Target, the bacterial Clp protease adapter protein ClpS: MATEPGQHRGTAILEREEARDAKPPRWKVVLLNDDYTTMEFVIHVLKSYFHKSHAEATELMLTVHEQGSAVAGVYSRDIAETKVAQVQAAATAEGHPLRCRAEPE

Starting binder, a nanobody numbered sequentially along its chain: QVQLVESGGGLVQAGDSLRLSCAASGRFNNIFEYGWFRQAPGKERERVASINLIEDTIDYADSVKGRFTISRDNAKRTLYLQMNTLKPEDTAVYYCAALDLDGQYYWGQGTQVTVSS

Modelled complex:
Amino acid sequence: MATEPGQHRGTAILEREEARDAKPPRWKVVLLNDDYTTMEFVIHVLKSYFHKSHAEATELMLTVHEQGSAVAGVYSRDIAETKVAQVQAAATAEGHPLRCRAEPE
Amino acid sequence: QVQLVESGGGLVQAGDSLRLSCAASGRFNNIFEYGWFRQAPGKERERVASINLIEDTIDYADSVKGRFTISRDNAKRTLYLQMNTLKPEDTAVYYCAALDLDGQYYWGQGTQVTVSS
């Protein structure tokens, strides 16, 4: 079995995609609607992890309900993934099925 | 739609305390207000206490201020009413209520609270 990771073809493709965009991509953190996560938990998440005021968190929560999803914030990839992990951990700890994911902008 | 089930009612003497519980199940992603209402025989149903999640406020009827406390444990999907220093005039069927964004109220079946002198 070869141990040298070397010149993997997938790596070359990824490198070429990154070279087309000289600036680092931004990542959206998106909250998704579901039938069981309470409005107060969505507001709590937006205030605690995305630093929204109560008014801003309420508006975003209503957007999630009305449009199926809302962008909670836009960050570097590392920060966006951290936010997703924080939200997922909070949702699991309180028994909510809330889904959160990071998407390229 | 949300379903609400109350518990904790009973017969007590004036001055006693009771804690009512209301468990929520079903679809409650659009509920923005929870509350306790009560209805005594021959009277209209009246609001006792409420929590409004959009305005971030708690409100009490004047007749219960300082004696009753509404609270909510969101992780357990449970609304509480702590009733202290109960009086005979607090005798009623107590209902848990939820209000959705379309203005629709959902009601539990009610739990009887009877306060004897």
């Amino acid at each position: 079995m070869a141990t040298e990771p070397g010149q993997h073809r997938g790596t070359a493709i990824l490198e070429r995609e990154e070279a087309r965009d000289a600036k680092p991509p931004r990542w959206k953190v998106v909250l998704l609607n579901d039938d069981y996560t309470t409005m107060e938990f969505v507001i709590h998440v937006l205030k605690s992890y995305f630093h929204k005021s109560h008014a801003e968190a309420t508006e975003l929560m209503l957007t999630v309900h009305e449009q199926g999803s809302a962008v909670a914030g836009v960050y570097s990839r590392d920060i966006a993934e951290t936010k997703v992990a924080q939200v997922q951990a909070a949702a699991t700890a309180e028994g909510h099925p809330l889904r959160c994911r990071a998407e390229p902008e | 739609q949300v379903q609400l089930v109350e518990s904790g009612g009973g017969l007590v003497q004036a001055g006693d305390s009771l804690r009512l519980s209301c468990a929520a199940s079903g679809r409650f992603n659009n509920i923005f207000e929870y509350g306790w209402f009560r209805q005594a025989p021959g009277k209209e149903r009246e609001r006792v206490a409420s929590i409004n999640l959009i305005e971030d406020t708690i409100d009490y009827a004047d007749s219960v201020k300082g004696r009753f406390t509404i609270s909510r444990d969101n992780a357990k999907r449970t609304l509480y009413l702590q009733m202290n220093t109960l009086k005979p005039e607090d005798t009623a069927v107590y209902y848990c209520a939820a209000l959705d964004l379309d203005g629709q109220y959902y009601w539990g079946q009610g739990t009887q609270v009877t306060v004897s002198s």

The site on ClpS comprised a loop (D34 to T38), helical residues including M39, E40, H54, T58, M61, L62 and H65, and the stretch from E94 to H96. The nanobody met it with all three CDRs and framework residues R72, N74, A75 and R77. All structures and effects on binding described here were computed, not measured. Each variant was built on the reference, the best design up to that point, and compared with it.

## Variant 1: R27D and L53P

Binder R27 in CDR1 formed a salt bridge with target D35, and binder L53 in CDR2 packed against target E40. The prediction was that R27D with L53P weakened binding. No reliable pose emerged. Aspartate may have repelled D35, or proline may have distorted CDR2.

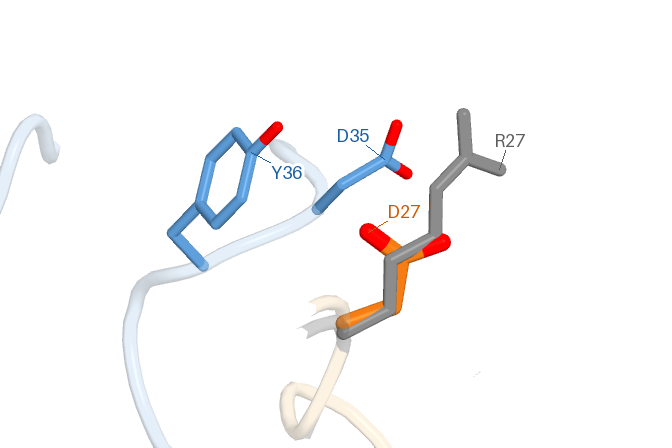
R27D near target D35 and Y36, with the old side chain gray, the new one orange and target residues blue. Each close-up shows one of several predicted models, with close polar atoms joined by dashes; the discussion ignores those that don't recur across predictions.

## Variant 2: G26I and D56L

Binder G26 in CDR1 grazed target D35 and Y36, while binder D56 in CDR2 lay against target H54. The model estimated that the pair diminished binding. The complex could not be placed confidently. One possibility was that branched isoleucine restricted a backbone that needed glycine's freedom.

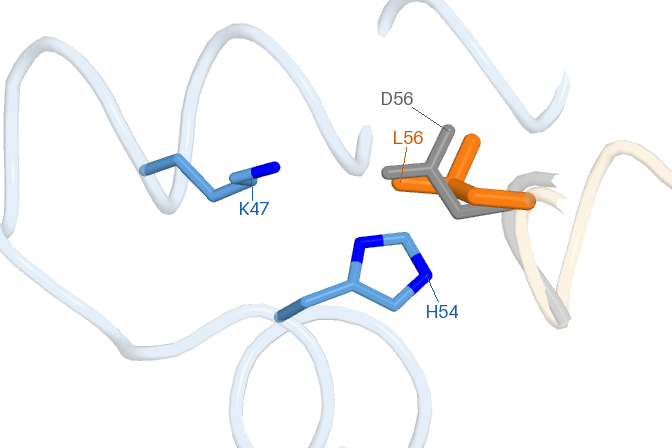
D56L with target K47 and H54.

## Variant 3: R27H and N30V

These CDR1 mutations replaced the arginine paired with target D35 and an asparagine that brushed target M39 and H65. With both, the predicted hold on ClpS was about the same, and the reference stayed. Binder H27 packed against target D35 and Y36 and hydrogen-bonded to Y36, while binder V30 met target H65. These contacts may have offset the lost salt bridge.

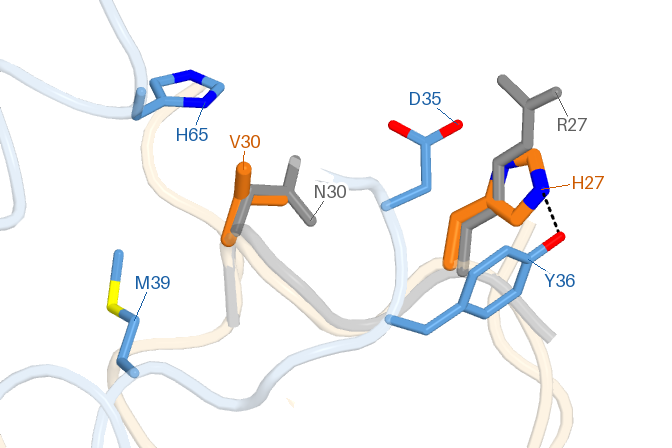
R27H and N30V with target D35, Y36, M39 and H65.

## Variant 4: R27N and I54G

Binder R27 paired with target D35. Binder I54 in CDR2 touched target T58 and hydrogen-bonded through its backbone to target H54. The variant was predicted to bind more weakly, with no dependable pose. Losing either the positive charge or the hydrophobic side chain could have been responsible.

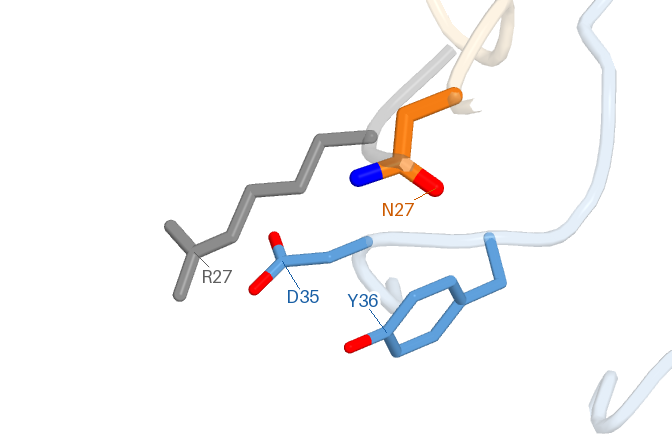
R27N with target D35 and Y36.

## Variant 5: G26F and L53A

Binder G26 sat at the edge of the target's D35 loop, and binder L53 rested on target E40. By the model's estimate, these mutations reduced binding. The pose was uncertain, so crowding at position 26 and lost packing at 53 both remained possible causes.

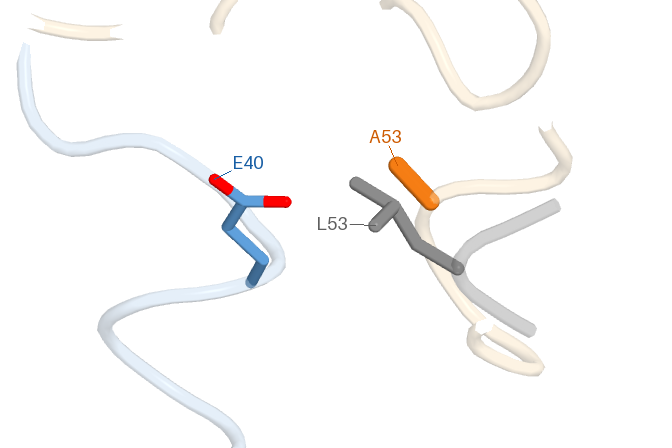
L53A with target E40.

## Variant 6: F28T and N29D

In CDR1, F28 packed against target Y36 and T38, while N29 contacted and hydrogen-bonded to target D34 and D35. With these mutations, the modelled grip loosened, and no convincing complex formed. Threonine offered less hydrophobic surface, and aspartate probably brought an unwelcome charge to an acidic loop.

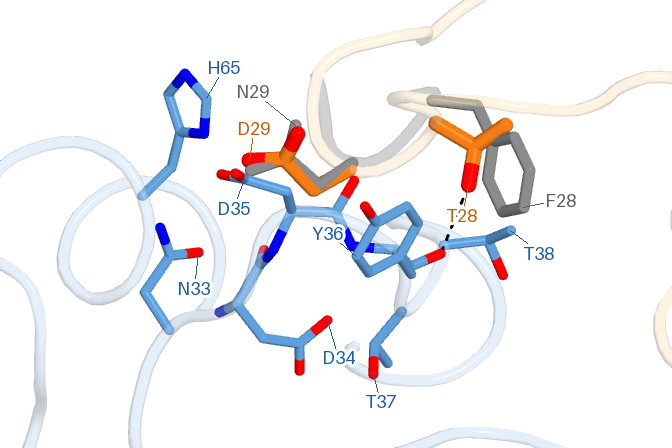
N29D and F28T with target N33 through T38 and H65.

## Variant 7: F28I and L53V

Binder F28 lay on target Y36 and T38, and binder L53 on target E40. The prediction was that F28I with L53V strengthened binding, and this variant became the reference. Both positions kept their partners, and I28 added a backbone-to-backbone hydrogen bond with target D35. Binder I54 gained target M39 and M61, although binder D56 and R72 lost packing against target H54 and E40, respectively. The smaller side chains may have let the loops settle closer to the methionines.

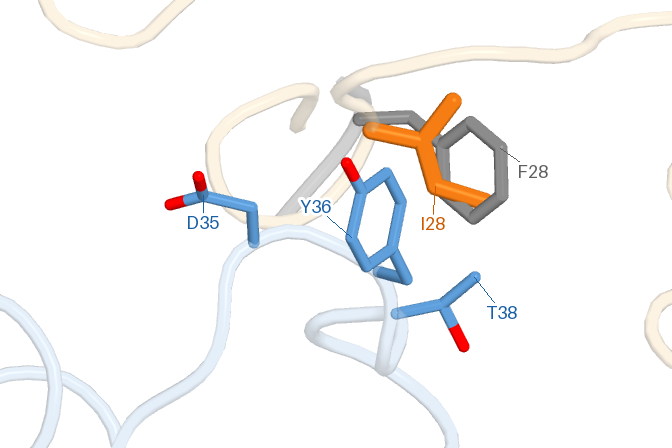
F28I with target D35, Y36 and T38.

## Variant 8: F32L and I54D

Binder F32 in CDR1 skimmed target M39, and binder I54 now packed against target M39 and M61. The model estimated that the pair sharply diminished binding. No trustworthy pose remained. Burying a charge against methionines would be costly, though F32L may also have contributed.

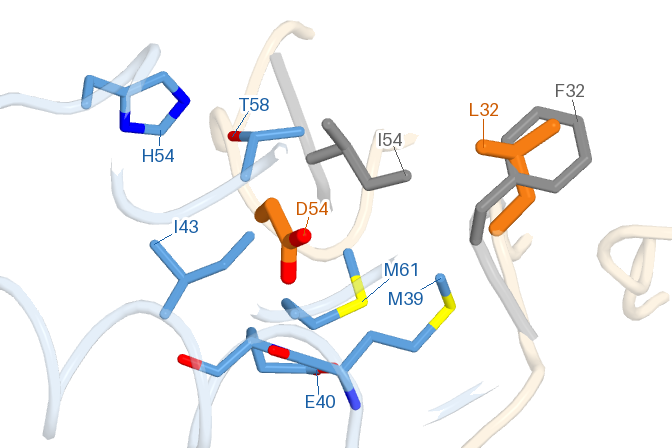
I54D and F32L laid onto the earlier design's pose, with target M39, E40, I43, H54, T58 and M61.

## Variant 9: I54L and D56L

Binder I54 lay against the target methionines, while D56 had no consistent target contact. With both leucines, the predicted hold tightened, making this the new reference. Binder L54 retained target M39 and the backbone bond to target H54, but not M61. Binder L56 packed against target H54, plausibly supplying useful nonpolar contact with its ring. That suggested G26I had been the liability in variant 2, although the backgrounds differed.

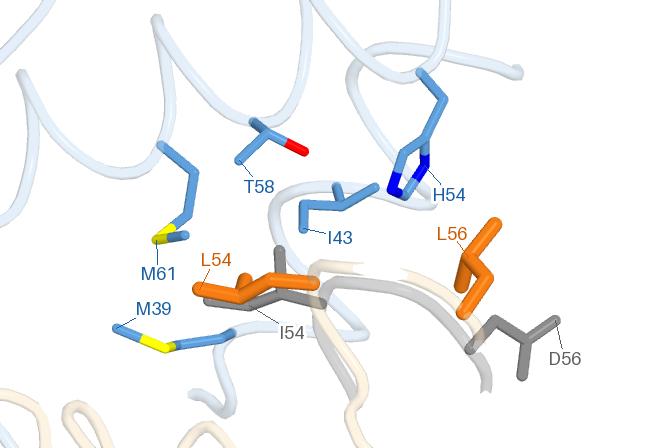
I54L and D56L with target M39, I43, H54, T58 and M61.

## Variant 10: L56N and L101Y

Binder L56 covered target H54, and L101 in CDR3 touched target M39, L62 and H65. The variant was predicted to bind far more weakly. Binder N56 hardly reached target H54, and Y101 kept M39 and L62 but lost H65. Either change could have spoiled a snug nonpolar fit.

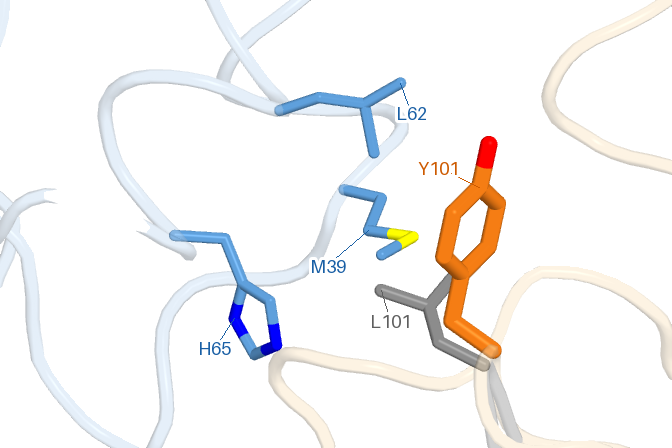
L101Y with target M39, L62 and H65.

## Variant 11: V53F and L54S

Binder V53 met target E40, and binder L54 met target M39. By the model's estimate, these mutations greatly reduced binding. Binder F53 kept E40, and both new residues made backbone bonds to target H54, but S54 lost M39. Elsewhere, binder F32 gained target M39 and I28 lost target Y36. Backbone bonding apparently could not compensate for lost hydrophobic packing at 54 or added bulk at 53.

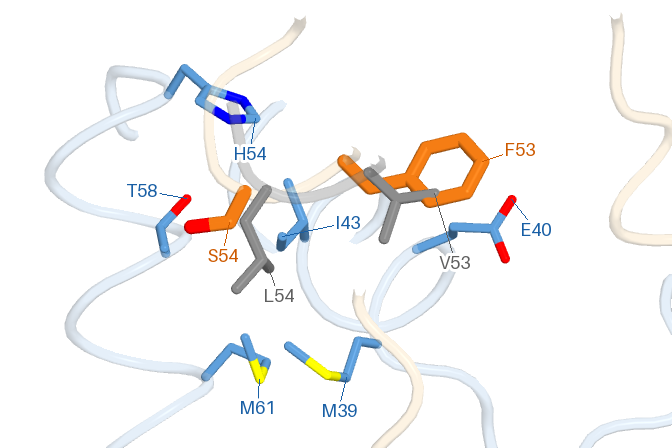
L54S and V53F with target M39, E40, I43, H54, T58 and M61.

## Variant 12: N29G and N30S

Binder N29 engaged target D34 and D35, while N30 only brushed target M39 and H65. With these mutations, the modelled grip tightened greatly, and the variant became the reference. G29 gave up D34, kept the backbone bond with D35 and added one to target H65. S30 remained peripheral, and packing against target Y36 passed from binder I28 to R27. Glycine may have let the backbone approach more closely, though its effect was not separated from serine's.

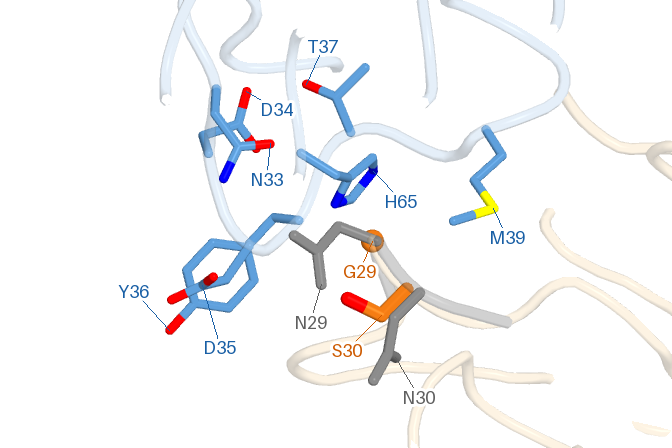
N29G and N30S with target N33 through T37, M39 and H65.

## Variant 13: R27A and V53L

Binder R27 packed against target D35 and Y36 and retained its salt bridge, while V53 touched target E40. The prediction was that the pair weakened binding. A27 scarcely reached either partner. L53 kept E40, but binder L54 lost target M39. Both the shortened side chain and the altered CDR2 packing could have mattered.

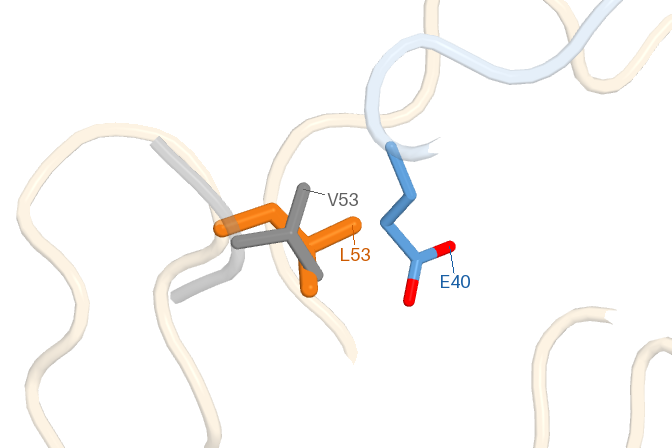
V53L with target E40.

## Variant 14: G26P and I31V

In CDR1, G26 grazed target Y36 and I31 grazed target M39. The model estimated that these mutations sharply diminished binding. P26 packed against Y36 and V31 stayed marginal, so the contacts did not explain the loss. Proline may have strained the loop.

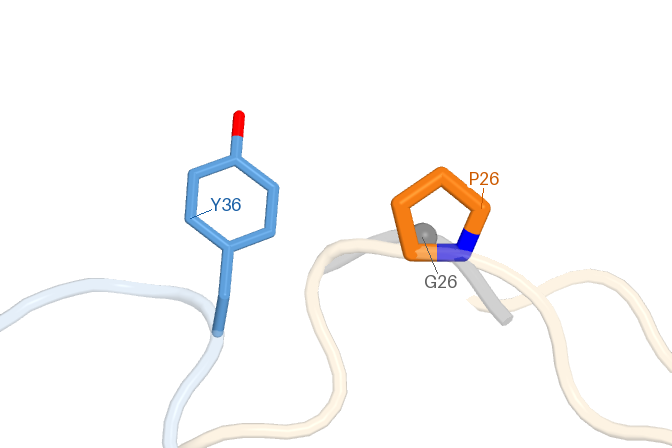
G26P with target Y36.

## Variant 15: I28L and L56Y

Binder I28 packed against target T38 and backbone-bonded to target D35, while L56 lay on target H54. With both mutations, the predicted hold was essentially unchanged, and the reference stayed. The new residues preserved those contacts, although binder L101 lost target L62. Both positions seemed to tolerate another largely nonpolar side chain.

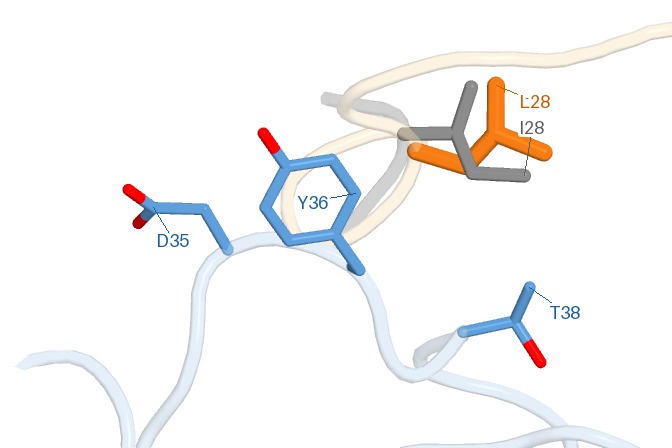
I28L with target D35, Y36 and T38.

## Variant 16: G29A and F32L

Binder G29 made backbone bonds to target D35 and H65, and F32 lightly touched target M39. The variant was predicted to bind more weakly. A29 kept both bonds and added packing against target D35 and Y36, while L32 stayed peripheral. The contacts gave no clear cause, though loop shape may have suffered.

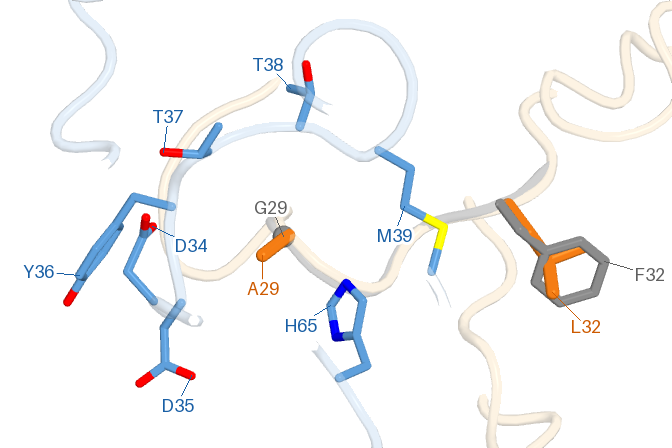
G29A and F32L with target D34 through M39 and H65.

## Variant 17: G29L and F32L

Again, the mutations replaced the glycine bonded to target D35 and H65 and the phenylalanine near target M39. By the model's estimate, binding fell steeply, and no credible pose was found. Only position 29 differed from variant 16, so leucine accounted for the further loss, probably through crowding.

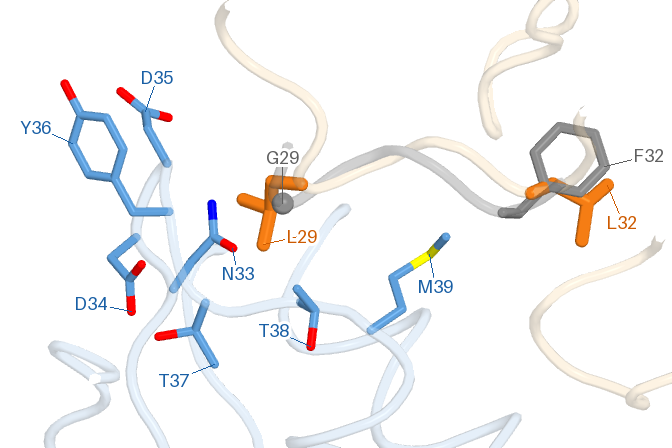
G29L and F32L with target N33 through M39.

## Variant 18: R27F and I31V

Binder R27 touched target Y36 and paired with target D35, while I31 skimmed target M39. With these mutations, the modelled grip loosened. F27 packed against both D35 and Y36 but offered no salt bridge or side-chain hydrogen bond. That may explain the loss, although V31, still barely in contact, could have contributed.

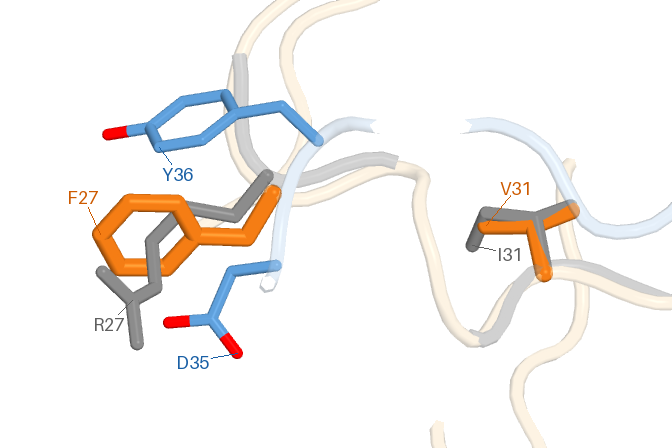
R27F and I31V with target D35 and Y36.

## Final design

The best design was variant 12: QVQLVESGGGLVQAGDSLRLSCAASGRIGSIFEYGWFRQAPGKERERVASINVLELTIDYADSVKGRFTISRDNAKRTLYLQMNTLKPEDTAVYYCAALDLDGQYYWGQGTQVTVSS

It carried F28I, N29G, N30S, L53V, I54L and D56L. Its modelled interface was confident, and its predicted binding was far better than that of the starting nanobody.

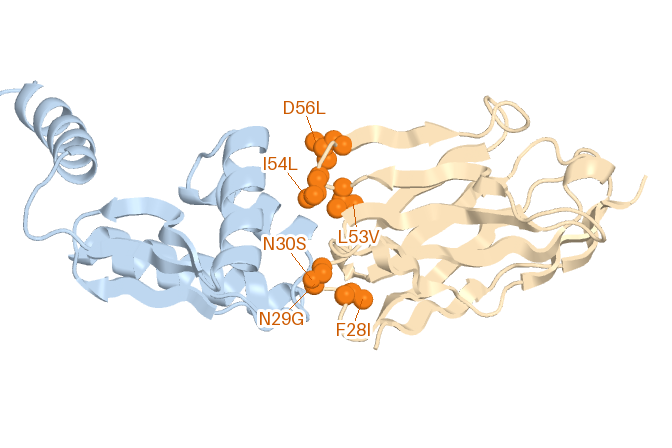
The whole final complex, with the target pale blue, the binder pale orange and side chains that differ from the start as orange spheres.

## What the target wants

Against the target's D35 loop, the predictions favored arginine at binder position 27, isoleucine or leucine at 28, and glycine at 29, with backbone bonds to target D35 and H65. Histidine at 27 was tolerated alongside N30V.

Against the helices, they favored nonpolar binder residues: a compact V53 on target E40, L54 on M39, T58 and M61, leucine or tyrosine at 56 on H54, and L101 on M39, L62 and H65. The unmutated framework also carried the final interface, with R72 salt-bridged to target E40, N74 hydrogen-bonded to T38, and R77 to E94, G95 and H96.

The predictions disfavored acidic residues facing target D35, bulk at binder position 29, glycine or polar residues at 54, and replacing binder G26, I31 or F32. Because mutations came in pairs, most of these single-position preferences remained inferences.